User: The target is a bacterial UPF0033 domain-containing protein, possibly just one domain of it. What site does my 84-residue minibinder face?

Target: MSSGSLDLRGTPCPVNFIRCRLALEALQPGDLLNVQLDRGEPEEMVIPGLREAGHRVEITDDSSSWIVLRVVCGG

Starting binder: SNSSPDELVPISDERIRMHGRAAAEYIHAKRLKKAGITEPDPAVLAALIEEVTREIRRRHEAAGPKGSKRLFRFTVRVMDEMAA

The predicted pose of the binder on its target:
Amino acid sequence: MSSGSLDLRGTPCPVNFIRCRLALEALQPGDLLNVQLDRGEPEEMVIPGLREAGHRVEITDDSSSWIVLRVVCGG
Amino acid sequence: SNSSPDELVPISDERIRMHGRAAAEYIHAKRLKKAGITEPDPAVLAALIEEVTREIRRRHEAAGPKGSKRLFRFTVRVMDEMAA
Repeated sequence: MSSGSLDLRGTPCPVNFIRCRLALEALQPGDLLNVQLDRGEPEEMVIPGLREAGHRVEITDDSSSWIVLRVVCGG
Repeated sequence: SNSSPDELVPISDERIRMHGRAAAEYIHAKRLKKAGITEPDPAVLAALIEEVTREIRRRHEAAGPKGSKRLFRFTVRVMDEMAA
């Protein structure tokens, strides 16, 4: 099992989403990707987009001015 | 300039090109992975950027000058269709 990390704070849509998709292409099903993401449009667009692409997405830290996602690669 | 990026107006050509480049990089990477190739081809990528940007622009113009939510959807749809 392996994991990756992306800091996408300051990265606008859709570049933030596409970078997540690229990182997940390098992972195997069940692998983890941790993502730092701005609130607002990024969370509104990226989270549903990754779920529609077949990945599981959980917000693991929602206490800051930005959020942390744990994304489980669905293949 | 009178037309700054912080206005609530139609997406600029520069933003459409940014979307096209990002989507093309994804498409190229996915095609290379399927072919078992690890090195990007700059000439192929450059041509792909132009093709993807043109298609995103076409869809954006056909749908009218709406905000980034519509452009995001068009970009992702083009990306997924061309990477399939």

Reply: The target offers a loop, Pro12 to Pro14, and nonpolar helical residues including Val15, Phe17, Ile18, Leu22 and Met45, alongside charged Arg21, Glu25 and Glu41. Binder helices 1 and 3 face this surface. All structures and binding effects here are computed predictions, not measurements.

User: Binder His19 touches target Pro14, while binder Tyr26 lies against target Arg21, Leu22 and Glu25, hydrogen-bonding to both charged residues. Should I expect p.His19Phe with p.Tyr26Asn, both in helix 1, to boost binding?

Reply: No, expect a steep decline. No reliable pose emerges, so contacts cannot show which change is responsible.

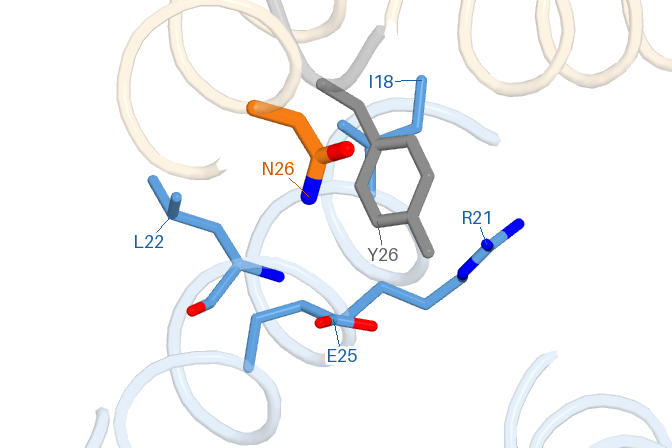
Binder p.Tyr26Asn, old side chain gray and new orange, with target Ile18, Arg21, Leu22 and Glu25 in blue. Dashes in these pictures mark polar contacts in a single prediction; a bond that most other predictions lack is treated as absent in the text.

User: Would p.Tyr26Met alone, replacing that same ring, bind better or worse than the start?

Reply: Worse, by prediction. Methionine touches the same three target residues but loses the hydrogen bonds, which probably matter. A new salt bridge from binder Arg15 to target Glu41 does not make up for it.

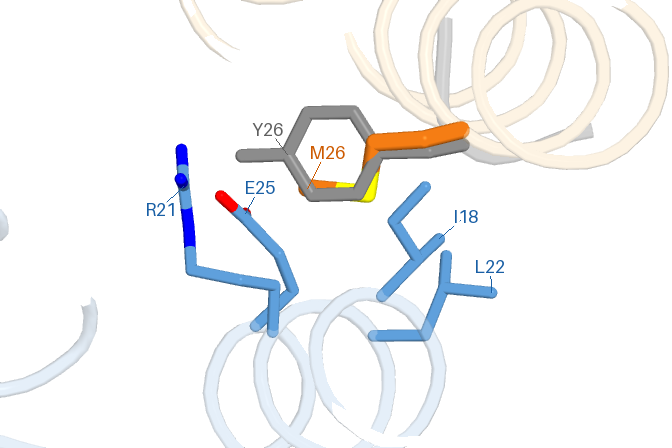
Binder p.Tyr26Met beside target Arg21, Leu22 and Glu25.

User: In helix 3, binder Phe72 rests against target Cys13, Pro14, Phe17 and Met45. Is p.Phe72Trp with p.Tyr26Thr a gain or a loss?

Reply: A large predicted loss, with no dependable pose. Threonine probably lacks tyrosine's reach, but either change could be at fault.

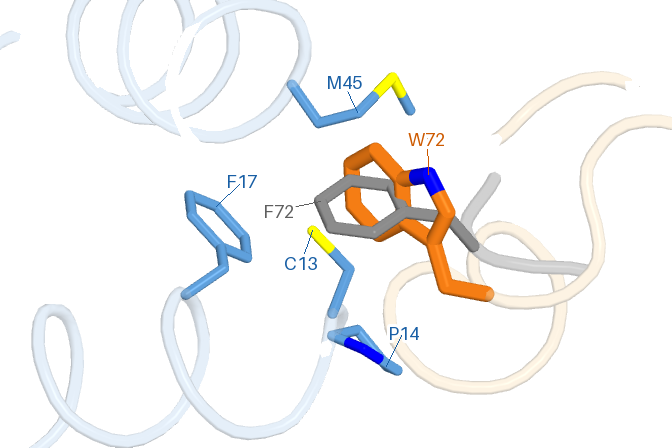
Binder p.Phe72Trp with target Cys13, Pro14, Phe17 and Met45.

User: Binder Lys30 forms a salt bridge with target Glu25, one helical turn from Tyr26. Where does p.Tyr26Leu with p.Lys30Arg stand?

Reply: About level with the start in the predictions, so neither is kept. Leu26 meets target Ile18 and Arg21, and Arg30 preserves the bridge. Nonpolar packing or the arginine may offset the lost hydrogen bonds.

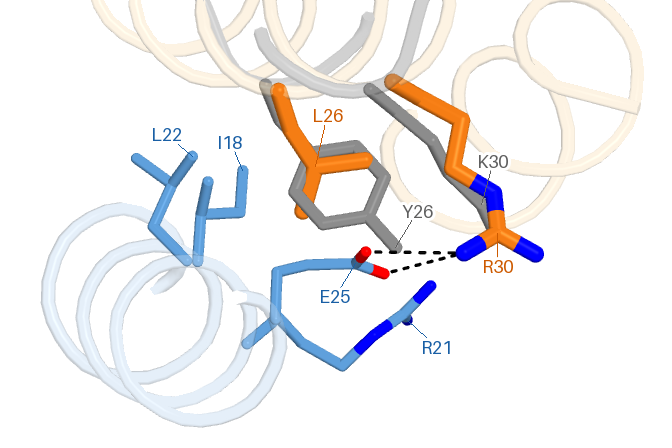
Binder p.Tyr26Leu and p.Lys30Arg near target Ile18, Arg21 and Glu25.

User: Binder Lys33 bonds to both the backbone and the acid group of target Glu25, and binder Met79 touches target Ile18. Verdict on p.Lys33Asn with p.Met79Glu?

Reply: Predicted to be strongly detrimental, without a trustworthy pose. Losing a positive charge near glutamate and placing an acid beside isoleucine could both hurt.

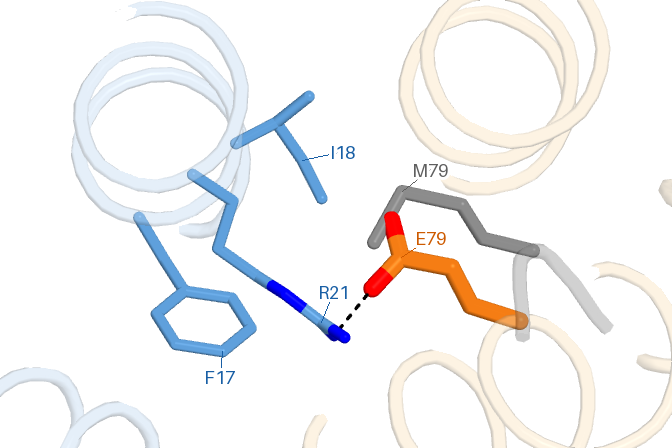
Binder p.Met79Glu with target Phe17, Ile18 and Arg21.

User: Binder Val76, in helix 3, leans on target Phe17. Is p.Val76Thr likely to be harmful?

Reply: No, it is predicted to help, and this candidate becomes the current lead. Threonine, similar in size but bearing a hydroxyl, still meets Phe17, while binder Met18 loses target Pro12 and Val15. These contacts do not explain the gain.

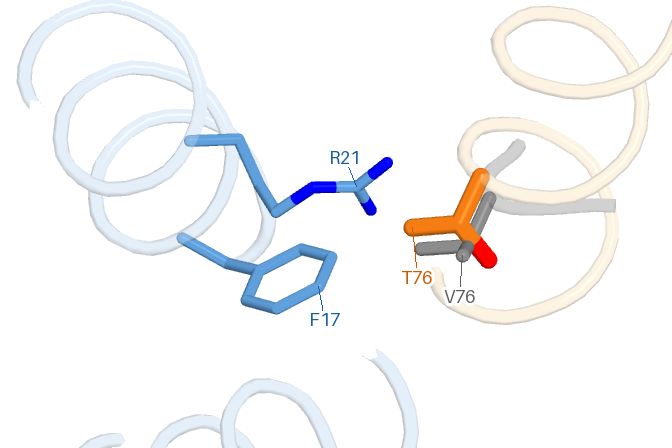
Binder p.Val76Thr beside target Phe17 and Arg21.

User: Binder Arg15 grazes target Pro12 and Cys13, and binder Lys69 contacts target Met45. Should I expect p.Arg15Tyr with p.Lys69Tyr to boost binding?

Reply: No, expect a sharp decline. Tyr15 only brushes Cys13, and Tyr69 has no lasting contact. Flexible, positive side chains may suit these spots better than rings, though the two effects cannot be separated.

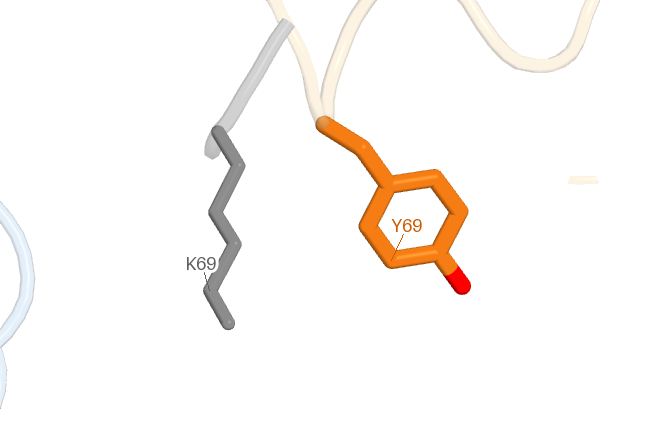
Binder p.Lys69Tyr, with the old binder overlaid on the new pose.

User: Binder His19 and Thr75 both touch target Pro14, from different helices. Would p.His19Thr with p.Thr75Ala bind better or worse than the current lead?

Reply: Better, as modelled, and both carry forward. Thr19 keeps Pro14, while Ala75 skims it and target Ile18. Binder Leu71 now reaches Pro14 and Met18 regains target Pro12 and Val15, though Phe72 loses target Cys13. Smaller side chains may let the target loop settle between the helices.

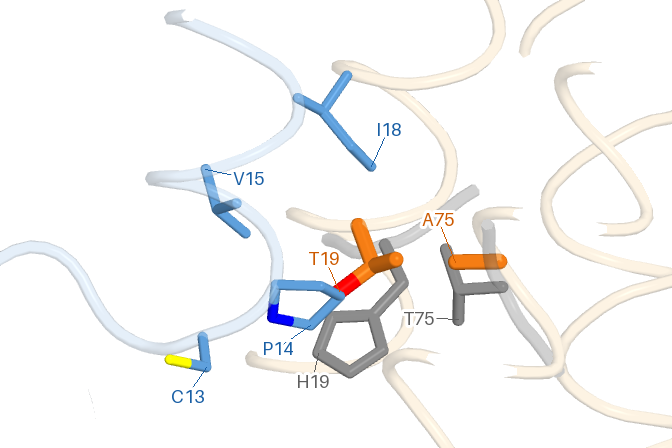
Binder p.His19Thr and p.Thr75Ala around target Cys13, Pro14, Val15 and Ile18.

User: Binder Ala22 sits against target Ile18, and Phe72 against target Pro14, Phe17 and Met45. Is p.Ala22Leu with p.Phe72Trp a gain or a loss?

Reply: A predicted loss. Leu22 adds target Val15 and Arg19, and Trp72 adds target Cys13 and Val46. However, binder Met18 leaves target Pro12, and Tyr26 loses its hydrogen bond to target Glu25. The added bulk may disturb the surrounding fit.

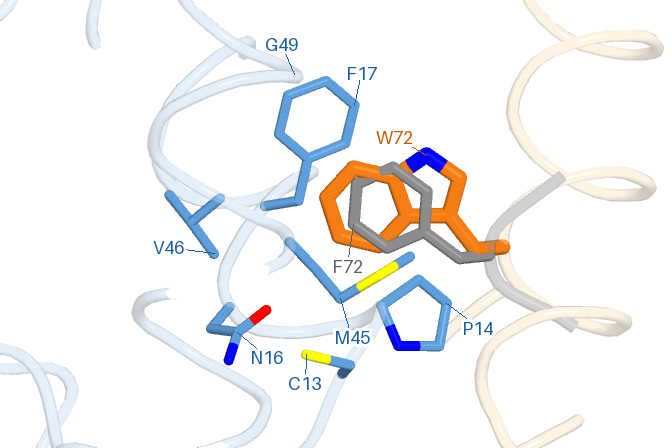
Binder p.Phe72Trp among target Cys13, Pro14, Phe17, Met45 and Val46.

User: Binder Ser3, in a loop, has no stable contact, while Thr19 touches target Pro14. Where does p.Ser3Gly with p.Thr19His stand?

Reply: Far behind the current lead, by prediction. Gly3 stays uninvolved and His19 still meets Pro14, but the binder shifts. Its Arg15 loses a hydrogen bond to the target's Cys13 backbone, and its Met18 loses target Pro12 and Val15. Histidine may crowd the target loop.

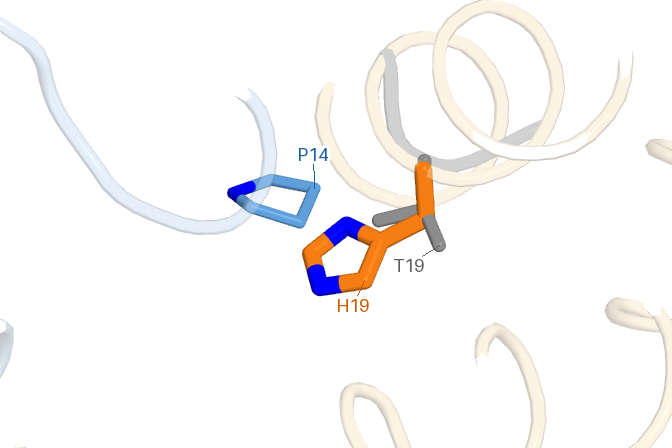
Binder p.Thr19His by target Pro14, with the old binder overlaid on the new pose.

User: Binder Asp80 forms a salt bridge with target Arg21. Verdict on p.Asp80Gln together with p.Thr19Phe at the Pro14 contact?

Reply: Highly detrimental in the predictions. Phe19 retains Pro14, but neutral Gln80 loses the bridge. Binder Met18 also leaves target Val15, and binder Ser68 loses its hydrogen bond to target Glu41. Both bulk and lost charge may contribute.

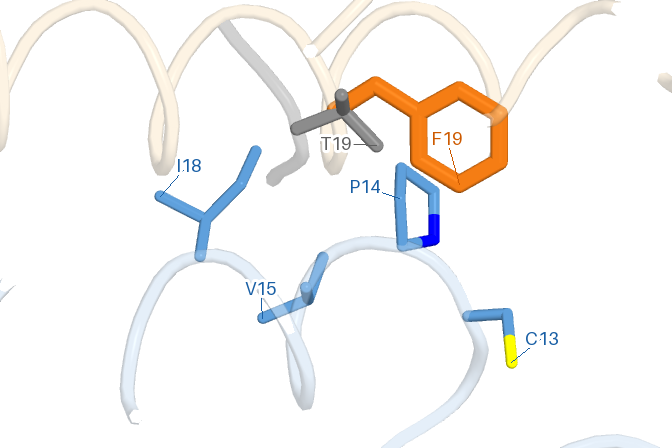
Binder p.Thr19Phe with target Cys13, Pro14, Val15 and Ile18.

User: Binder Tyr26 still bonds to target Arg21 and Glu25, and Lys69 touches target Met45. Is p.Tyr26Val with p.Lys69Trp likely to be harmful?

Reply: Yes, expect considerable harm. Val26 touches target Arg21 and Leu22 without hydrogen bonds, Trp69 meets target Glu44 and Met45, and binder Met79 loses Arg21. Removing tyrosine's polar tip plausibly accounts for some of the drop.

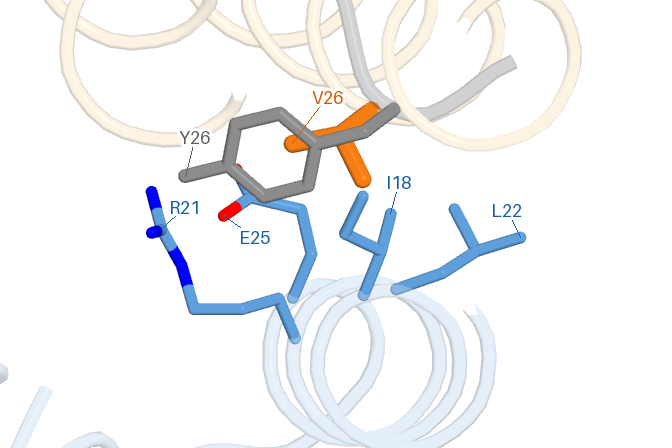
Binder p.Tyr26Val facing target Arg21, Leu22 and Glu25.

User: Binder Ser68 bonds to target Glu41, and Phe72 covers target Pro14, Phe17 and Met45. Should I expect p.Ser68Tyr with p.Phe72Arg to boost binding?

Reply: No, expect little difference, so the current lead stays. Tyr68 lies against target Cys13 and Glu41. Arg72 keeps phenylalanine's partners, bonds to the Met45 backbone and pairs with target Glu52, while binder Lys69 loses Met45. Arginine's hydrocarbon stem may stand in for the ring.

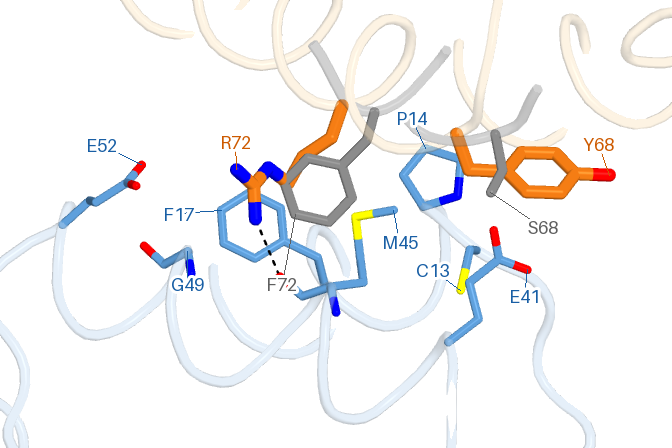
Binder p.Ser68Tyr and p.Phe72Arg with target Cys13, Phe17, Glu41, Met45 and Glu52.

User: Would p.Thr19His alone, at the contact with target Pro14, bind better or worse?

Reply: Far worse, as computed. His19 keeps Pro14 and Phe72 gains target Cys13, but binder Arg15 and Ser68 lose their hydrogen bonds, and Met18 loses target Val15. This isolates position 19: compact threonine seems to let other residues engage, and the earlier loss with p.Ser3Gly need not involve the glycine.

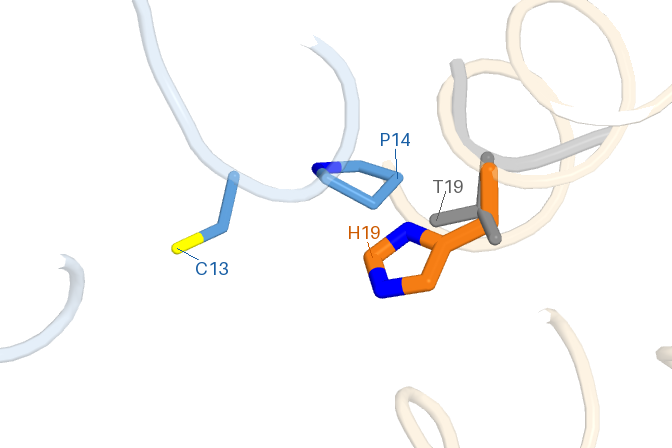
Binder p.Thr19His near target Cys13 and Pro14, with the old binder overlaid on the new pose.

User: Is p.Ser68Lys, replacing the serine bonded to target Glu41, a gain or a loss?

Reply: A predicted wash, and it is not kept. Lys68 rests on Glu41 and forms a salt bridge, perhaps trading one polar interaction for another of similar worth.

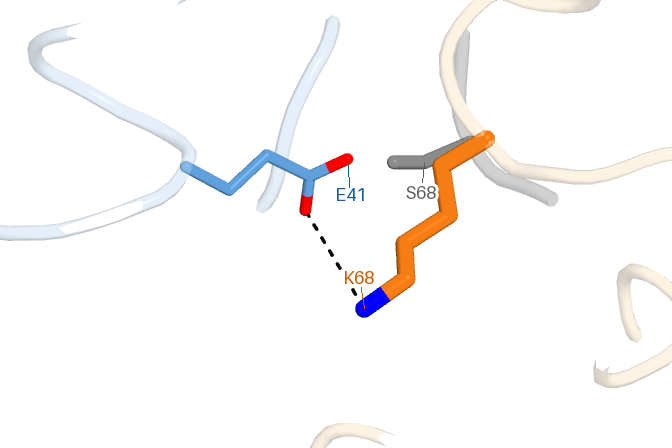
Binder p.Ser68Lys beside target Glu41.

User: Binder His60, in helix 2, has no persistent target contact, and Ala75 skims target Pro14 and Ile18. Where does p.His60Phe with p.Ala75Ser stand?

Reply: Ahead in the predictions, making this candidate the current lead. Phe60 remains off the interface, Ser75 skims the same residues, and binder Met18 loses target Val15. The contacts offer no explanation, and neither change can be credited alone.

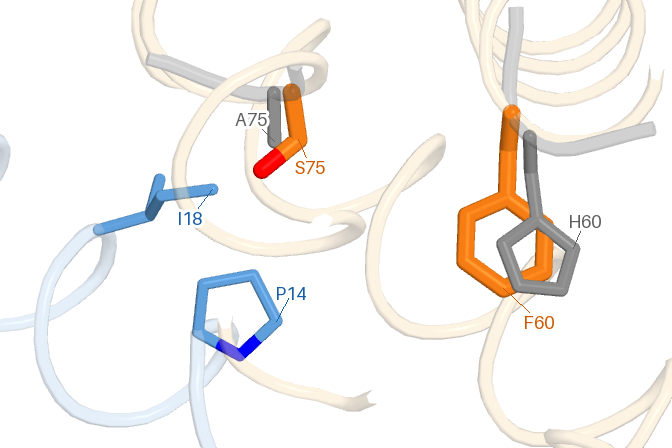
Binder p.His60Phe and p.Ala75Ser, shown with target Pro14 and Ile18.

User: Verdict on p.Tyr26Leu alone, replacing the tyrosine bonded to target Arg21 and Glu25?

Reply: Detrimental, by prediction. Leu26 touches target Ile18, Arg21 and Leu22 without hydrogen bonds. Binder Met18 regains target Val15, but Thr76 loses target Phe17, Met79 loses Arg21, and binder Lys30 nears that like-charged arginine. Arg30 may have cushioned leucine earlier, although that candidate also differs elsewhere.

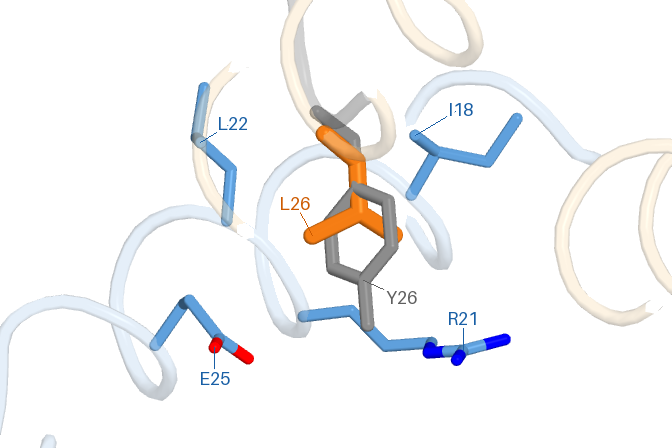
Binder p.Tyr26Leu with target Ile18, Arg21, Leu22 and Glu25.

User: Which design comes out best overall?

Reply: The one carrying p.His19Thr, p.His60Phe, p.Thr75Ser and p.Val76Thr. It is predicted to be far better than the start, with a confidently modelled interface.

Final binder: SNSSPDELVPISDERIRMTGRAAAEYIHAKRLKKAGITEPDPAVLAALIEEVTREIRRRFEAAGPKGSKRLFRFSTRVMDEMAA

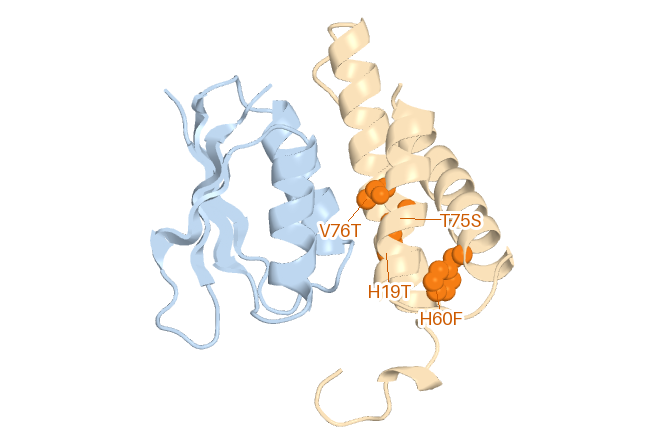
The final complex, target pale blue and binder pale orange, with side chains that differ from the start as orange spheres.

User: What does this target want from a binder?

Reply: The predictions favor compact side chains around target Pro14, most clearly threonine at binder position 19, with nearby Arg15 bonding to the target loop's backbone. They also favor Thr76 over valine against target Phe17. Ser75 and Phe60 are supported only as a pair.

At target Arg21 and Glu25, they favor binder Tyr26, which combines packing with hydrogen bonds, flanked by salt bridges from Lys30, Lys33 and Asp80. Binder Leu71, Phe72 and Met79 cover the nonpolar surface, although Arg72 is tolerated alongside Tyr68, and position 68 also accepts lysine.

The predictions argue against rings at 19 and against replacing Tyr26 with a side chain that only packs. Less certainly, because the evidence comes from paired changes, they disfavor rings at 15 and 69, extra bulk at 22 and 72, an acid at 79, and removing the charges at 33 and 80.